Designing a nanobody against a DUF1667 protein

The surface this nanobody covers is mostly loop, with a little helix at one edge, and mixes hydrophobic side chains with charged ones. It belongs to a DUF1667 domain-containing protein from Eubacteriales. All structures and binding outcomes here come from computer prediction, not from experiments.

Target sequence: MKKEMVCISCPMGCHLTVEGEGDNWTVTGNNCKNGERYGIQEMTDPRRILPTTVVIKGAMISRLPVKTAQEIPKGKLFDAMDALSKVVVNAPVKVGDVVLKDVCGTGIDVIATKTMPAV

Starting nanobody: QVQLQESGGGLVQAGGSLRLSCAASGRTSVIFRMGWFRQAPGKEREFVAAINGDGGSTYDADSVKGRFAISRDNAKNTVYLQMNSLKPEDTAVYYCAATNGELVDFRPEYFVYWGQGTQVTVSS

A model of the two together, with the target as the first chain:
């Protein structure tokens, strides 16, 4: 298996080539060990920030933008979206307020990305 | 920054009663719903009861319906769980929990703030 990607571990933005299978991976194009680790993790345990919205009551609009506080396993994204589709919160809300704790057993909270006053 | 503090747990004989209290402090304006969960050894945390801030709507798990009553002190940001007709299977650590959400699916992940728990032991 072979994949090309951009390393996001540092400001260099190295263009990586990651090749291998199972427990054997080769990373090229990295300028540091962080790029090697990133490439292997992307092939073996890919992770993503999940930005989405949840329902909010008592605000000017009915949707509150939220995100996972950190990356979560890519394989958990659908389950996290499903869990968040069921969330309803009440204004007021401030940026950083937790709307769902420990999403899908990841240890990662989902937080508001916008302050919304009550009306 | 919400803190929840449980009190009122202890040892009681089957058929007896206990009243648990949970006081919320800090930024309580983010609390819409408060409630109780419990966890027996070796089991998953399960929903017991919840009460909403507005209108005072209450919800009970089937296993405690008719025996437990949740109530709220409007002035103190405190909820109470009156537990009557206690059974040995009610033995657990009882956790206060709170959320800004109003989902009817009372899974623990929908509750954002948690207390440390209080032990309730019902002897036969």
């Amino acid at each position: 298996m072979k994949k090309e990607m951009v390393c996001i571990s540092c400001p260099m933005g190295c263009h990586l080539t990651v090749e291998g299978e199972g427990d054997n991976w080769t990373v090229t194009g990295n300028n540091c060990k962080n790029g090697e680790r990133y490439g292997i993790q992307e092939m073996t345990d890919p992770r993503r920030i999940l930005p989405t919205t949840v329902v909010i009551k008592g605000a000017m609009i009915s949707r509150l933008p939220v995100k996972t506080a950190q990356e979560i396993p890519k394989g958990k994204l659908f389950d996290a979206m499903d869990a968040l589709s069921k969330v309803v919160v009440n204004a007021p809300v401030k940026v950083g307020d937790v709307v769902l704790k420990d999403v899908c057993g990841t240890g990662i909270d989902v937080i508001a990305t916008k302050t919304m006053p009550a009306v | 920054q919400v803190q929840l503090q449980e009190s009122g747990g202890g040892l009681v004989q089957a058929g007896g009663s206990l009243r648990l209290s949970c006081a919320a402090s800090g930024r309580t304006s983010v609390i819409f719903r408060m409630g109780w969960f419990r966890q027996a050894p070796g089991k998953e945390r399960e929903f017991v009861a919840a009460i909403n801030g507005d209108g005072g709507s209450t919800y009970d798990a089937d296993s405690v319906k008719g025996r437990f009553a949740i109530s709220r002190d409007n002035a103190k940001n405190t909820v109470y769980l009156q537990m009557n007709s206690l059974k040995p299977e009610d033995t657990a650590v009882y956790y206060c929990a709170a959320t800004n959400g109003e989902l009817v699916d009372f899974r623990p992940e929908y509750f954002v703030y948690w207390g440390q728990g209080t032990q309730v032991t019902v002897s036969s």

Residues are numbered sequentially along each chain, not by an antibody scheme. Each mutant is built from and compared with the incumbent, the best design so far. Changed positions belong to the binder and lie in its CDR3 loop unless noted.

Tyr110 rests on target Leu100, while Phe111 grazes target Lys101. Is Tyr110Lys/Phe111Leu predicted to bind worse than the incumbent? Yes, it is worse. No reliable pose emerges, though lysine seems a poor substitute for a ring against leucine.

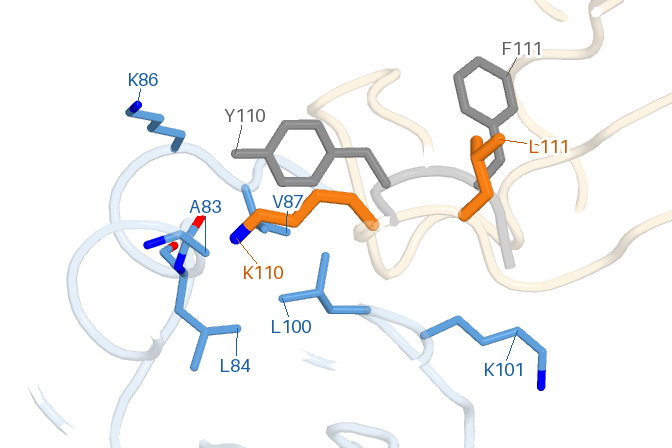
Tyr110Lys/Phe111Leu is overlaid on the earlier pose near target Leu100 and Lys101, with old side chains gray, new ones orange and target residues blue. The close-ups each come from a single predicted structure, whose polar contacts are dashed; the text goes by what most predictions agree on, which may be fewer bonds.

Val112, next to Phe111, lies against target Val98. Would Phe111Asn/Val112Asn strengthen the predicted grip? No, it weakens it. The binder's placement is uncertain; two polar amides may cover this hydrophobic spot badly.

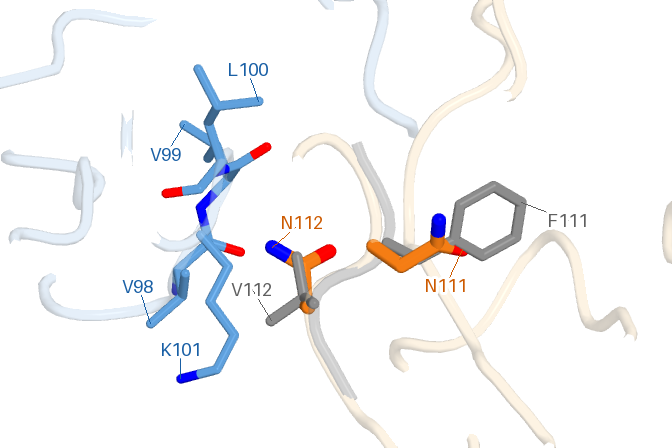
Phe111Asn/Val112Asn is overlaid on the earlier pose near target Val98 and Lys101.

Glu102 forms a salt bridge with target Lys57 and hydrogen bonds with Val88 and Asn90; Leu103 touches target Lys86 and Val87. Would Glu102Asp/Leu103Arg be a step backward? Yes, predicted binding worsens. No trustworthy pose results, but aspartate may fall short of Lys57, and Lys86 may repel arginine.

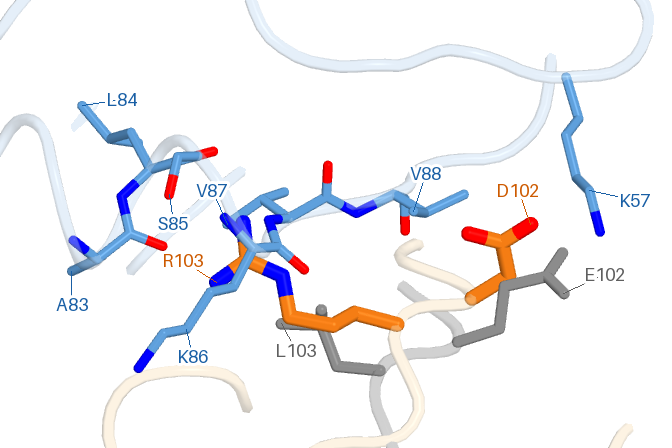
Glu102Asp/Leu103Arg is overlaid on the earlier pose near target Lys57, Lys86 and Val88.

Arg27, in CDR1, pairs with target Asp97, while Asn100 hydrogen-bonds to target Asn90. Is Arg27Lys/Asn100Trp a weaker or stronger partner? Weaker, the model suggests. Its position is unresolved. Lysine keeps the charge, but tryptophan may be too bulky to replace a small amide.

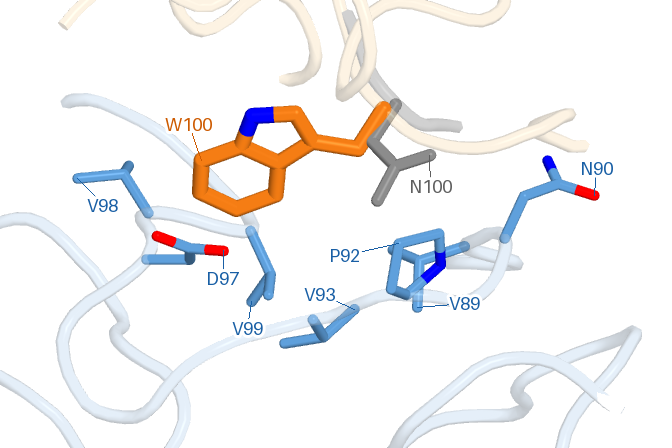
Asn100Trp is overlaid on the earlier pose near target Val89 and Asn90.

Leu103 touches target Lys86, and Arg107 brings a like charge near that lysine. True or false: Leu103Ile/Arg107Phe is expected to outperform the incumbent. False, it would underperform. Removing a likely repulsion is not enough, and without a dependable pose the cause is unclear.

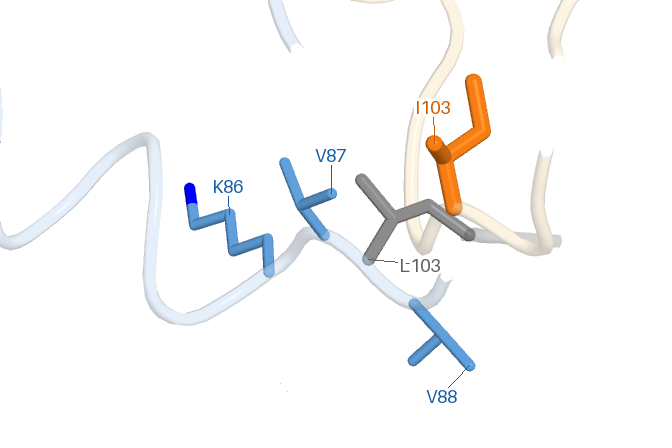
Leu103Ile is shown with target Lys86, Val87 and Val88.

Gly101 skims target Val88 and Val89, and Glu109 makes a backbone hydrogen bond with target Lys101. Where does Gly101Ile/Glu109Met stand in predicted binding? Ahead, so it becomes the incumbent. Ile101 packs against target Val87 and Met109 keeps the backbone bond, although binder Phe32 loses touch with Asn90, and Leu103 with Val87. Added hydrophobic surface probably helps, but the credit cannot be divided.

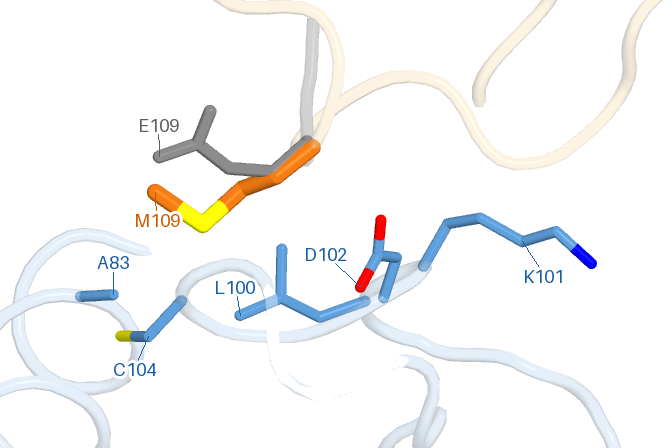
Glu109Met is shown with target Ala83, Leu100 and Lys101.

Val30, in CDR1, brushes target Pro92, and Arg107 remains near target Lys86. Is Val30Ser/Arg107Pro computed to bind worse? Yes, it is worse. There is no firm pose, and the old contacts do little to explain why.

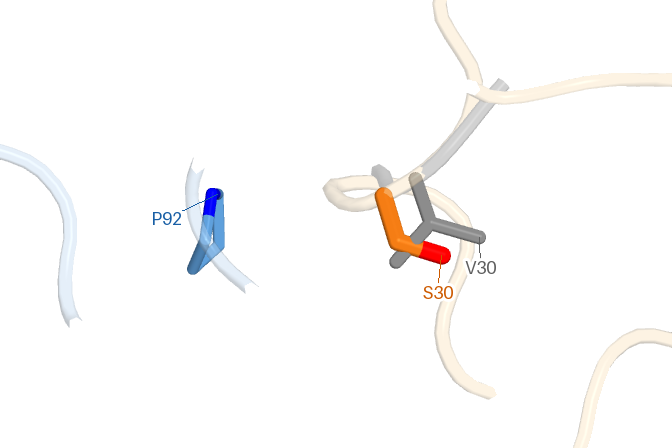
Val30Ser is shown with target Pro92.

Asn100 hydrogen-bonds to target Asn90, and Tyr110 now lies on target Val87 and Leu100. Would Asn100Asp/Tyr110Phe tighten the modelled grip? No, it weakens it greatly. The binder cannot be placed reliably. Both changes preserve shape but remove a hydrogen-bond donor, which may matter.

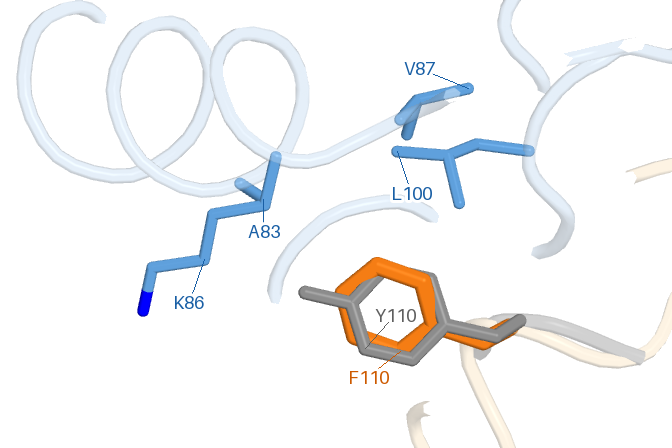
Tyr110Phe is overlaid on the earlier pose near target Val87 and Leu100.

Leu103 leans on target Lys86, while Val104 has no lasting contact. Would Leu103Ala/Val104Thr set the binder back? No, it is a predicted step forward, and both changes stay. The new residues only graze Lys86. Elsewhere, Tyr110 gains a hydrogen bond to the backbone of target Ala83, Asn100 trades one bond with Asn90 for a backbone-to-backbone one, and Glu102 loses its packing against Lys57. Less bulk may let the loop settle differently.

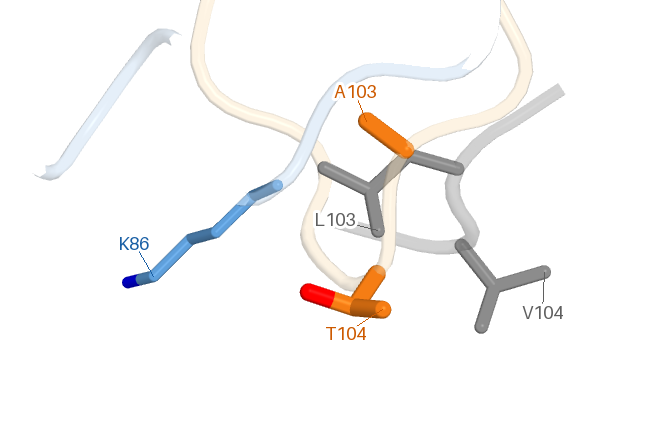
Leu103Ala/Val104Thr is shown with target Lys86.

Met109 now packs against target Ala83 and Leu100, beside Tyr110 and its bond to Ala83. Is Met109Glu/Tyr110Asn a weaker or stronger partner? Far weaker, by prediction. No convincing pose remains, plausibly because both residues covering this hydrophobic patch become polar.

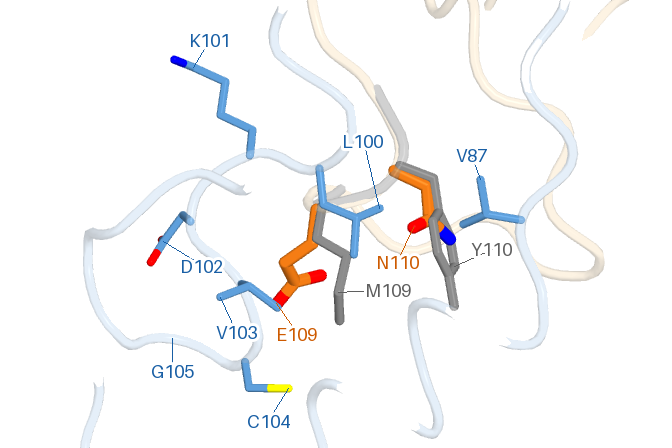
Met109Glu/Tyr110Asn is overlaid on the earlier pose near target Val87, Leu100 and Cys104.

Phe32, in CDR1, is back against target Asn90, and Arg107 still sits near target Lys86. True or false: Phe32His/Arg107Pro would beat the incumbent in predicted binding. True, by a wide margin, and it takes over. His32 keeps the Asn90 contact, while Pro107 makes no stable contact. Asn100 regains its bond to the Asn90 backbone, Ala103 reaches target Val87, and Met109 reaches target Cys104. Histidine may suit a polar neighbor, and proline removes a like charge. Yet Pro107 also appeared in a losing mutant, so any benefit seems to depend on the accompanying changes.

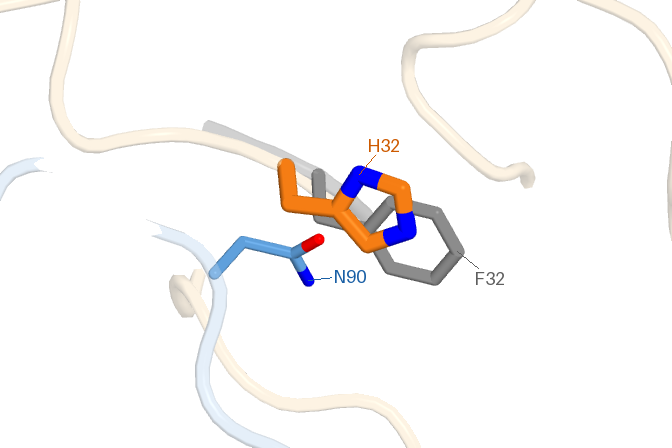
Phe32His is shown with target Asn90.

Gly53, in CDR2, makes no regular contact, whereas Met109 touches target Ala83, Leu100, Val103 and Cys104. Where does the model place Gly53Trp/Met109Glu? Far behind the incumbent. Trp53 stays off the target. Glu109 keeps the backbone bond and packs against target Lys101, but leaves the hydrophobic patch and approaches the like-charged Asp102. Tyr110 lets go of Ala83, and Ala103 of Val87. Glutamate is the likelier culprit, though tryptophan could act indirectly.

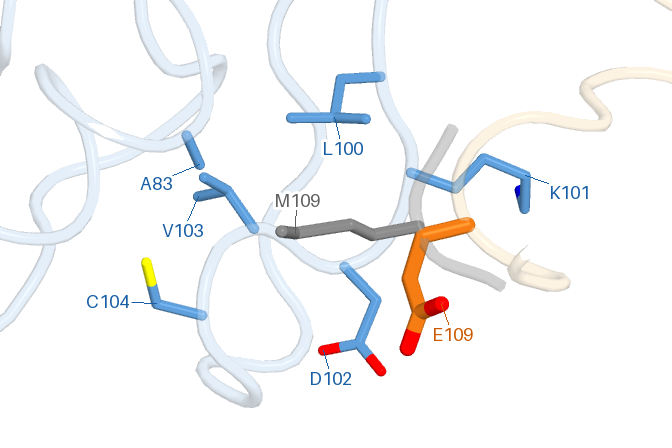
Met109Glu is shown with target Leu100, Lys101 and Asp102.

Ile101 nestles against target Val87 and Val89, and Tyr110 bonds to target Ala83. Is Ile101Trp/Tyr110Phe predicted to bind worse? Yes, much worse. The pose is uncertain, but tryptophan may crowd the valines, and phenylalanine lacks the bonding hydroxyl.

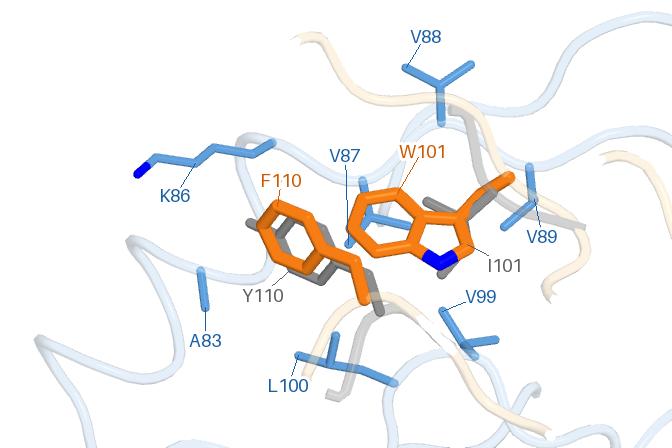
Ile101Trp/Tyr110Phe is overlaid on the earlier pose near target Ala83, Val87 and Val89.

Asn100 is hydrogen-bonded to target Asn90, as Tyr110 is to Ala83. Would Asn100His/Tyr110Phe improve the computed grip? No, it weakens it sharply. His100 keeps its backbone bonds to Asn90, but its side chain turns to the backbone of target Val98. Phe110 packs against target Lys86, Val87 and Leu100 without the Ala83 bond, and Ala103 leaves Val87. Packing apparently cannot replace the original side-chain bonds.

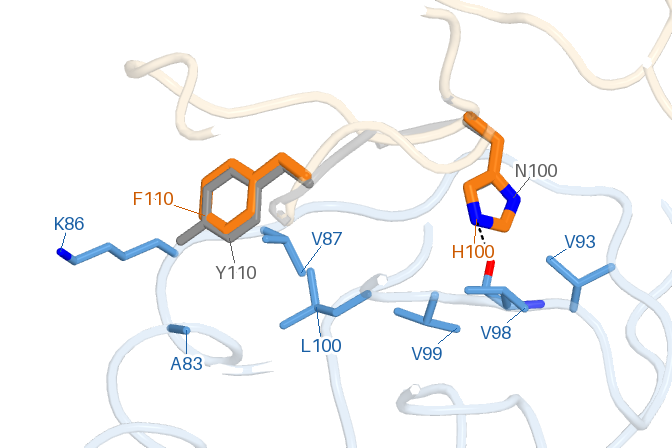
Asn100His/Tyr110Phe is shown with target Ala83, Val87, Val98 and Leu100.

Ile101 sits on target Val87 and Val89, while Phe111 just brushes target Lys101. Would Ile101Arg/Phe111Leu be a step backward? Yes, predicted binding falls steeply. No pose is well supported; a long, charged side chain probably fits poorly against valines.

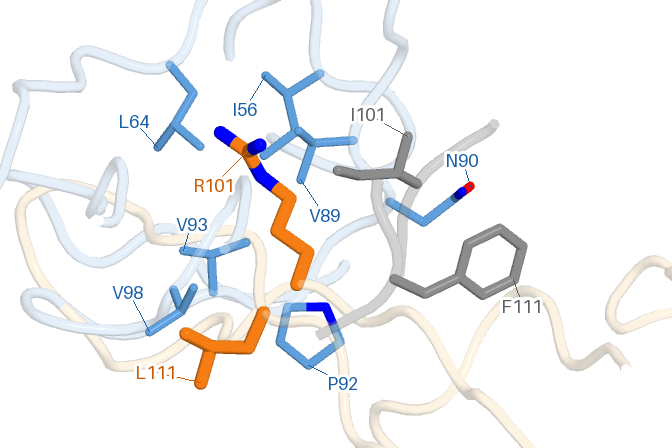
Ile101Arg/Phe111Leu is overlaid on the earlier pose near target Val89, Asn90 and Val98.

Tyr110 spans target Ala83, Val87 and Leu100, and Val112 meets target Val98. Is Tyr110Gly/Val112Phe a weaker or stronger partner? Much weaker, the prediction says. Its placement is unsettled, but glycine gives up both ring and hydroxyl, and phenylalanine may be oversized beside Val98.

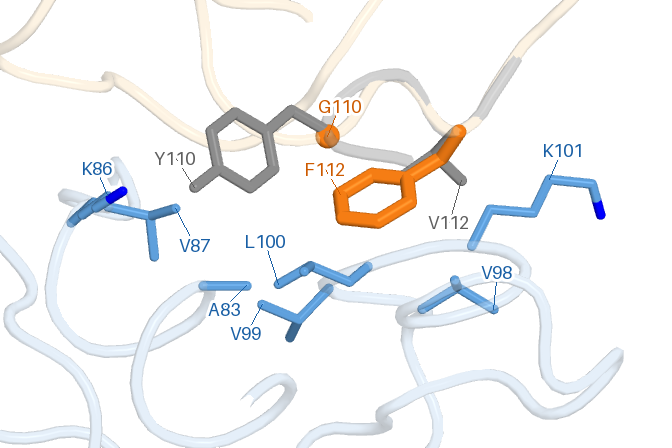
Tyr110Gly/Val112Phe is overlaid on the earlier pose near target Val87, Val98 and Leu100.

The best design therefore carries Phe32His/Gly101Ile/Leu103Ala/Val104Thr/Arg107Pro/Glu109Met. It is predicted to bind far better than the start, with moderate confidence in its interface.

Final nanobody: QVQLQESGGGLVQAGGSLRLSCAASGRTSVIHRMGWFRQAPGKEREFVAAINGDGGSTYDADSVKGRFAISRDNAKNTVYLQMNSLKPEDTAVYYCAATNIEATDFPPMYFVYWGQGTQVTVSS

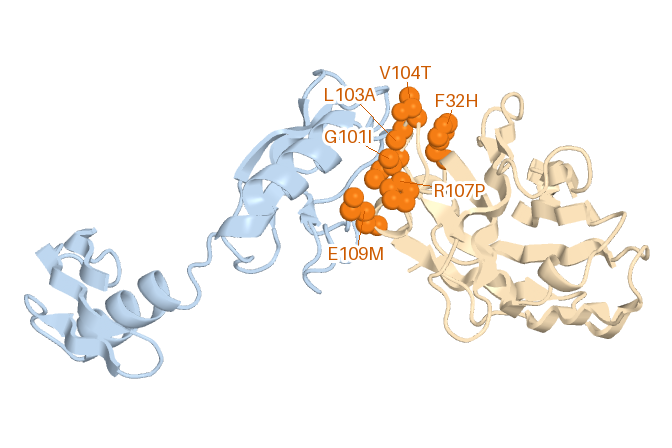
The whole final complex shows the target in pale blue, the binder in pale orange and the changed side chains as orange spheres.

What does this target want? Since changes came in pairs, preferences at single positions are inferences. The predictions favor hydrophobic cover from CDR3: Ile101 on target Val87 and Val89, Met109 on the patch around target Leu100, and Val112 on target Val98. Binder Tyr110 supplies both a ring for packing and a hydroxyl for target Ala83.

Around these, the predictions favor keeping binder Asn100 bonded to target Asn90 with His32 alongside, Glu102 paired with target Lys57, and Arg27 with target Asp97. Near target Lys86, they favor the compact, uncharged Ala103, Thr104 and Pro107. They argue against charge at binder positions 101 and 109, large rings at 100, 101 and 112, and replacing Tyr110 or Phe111, even though the latter hardly contacts the target.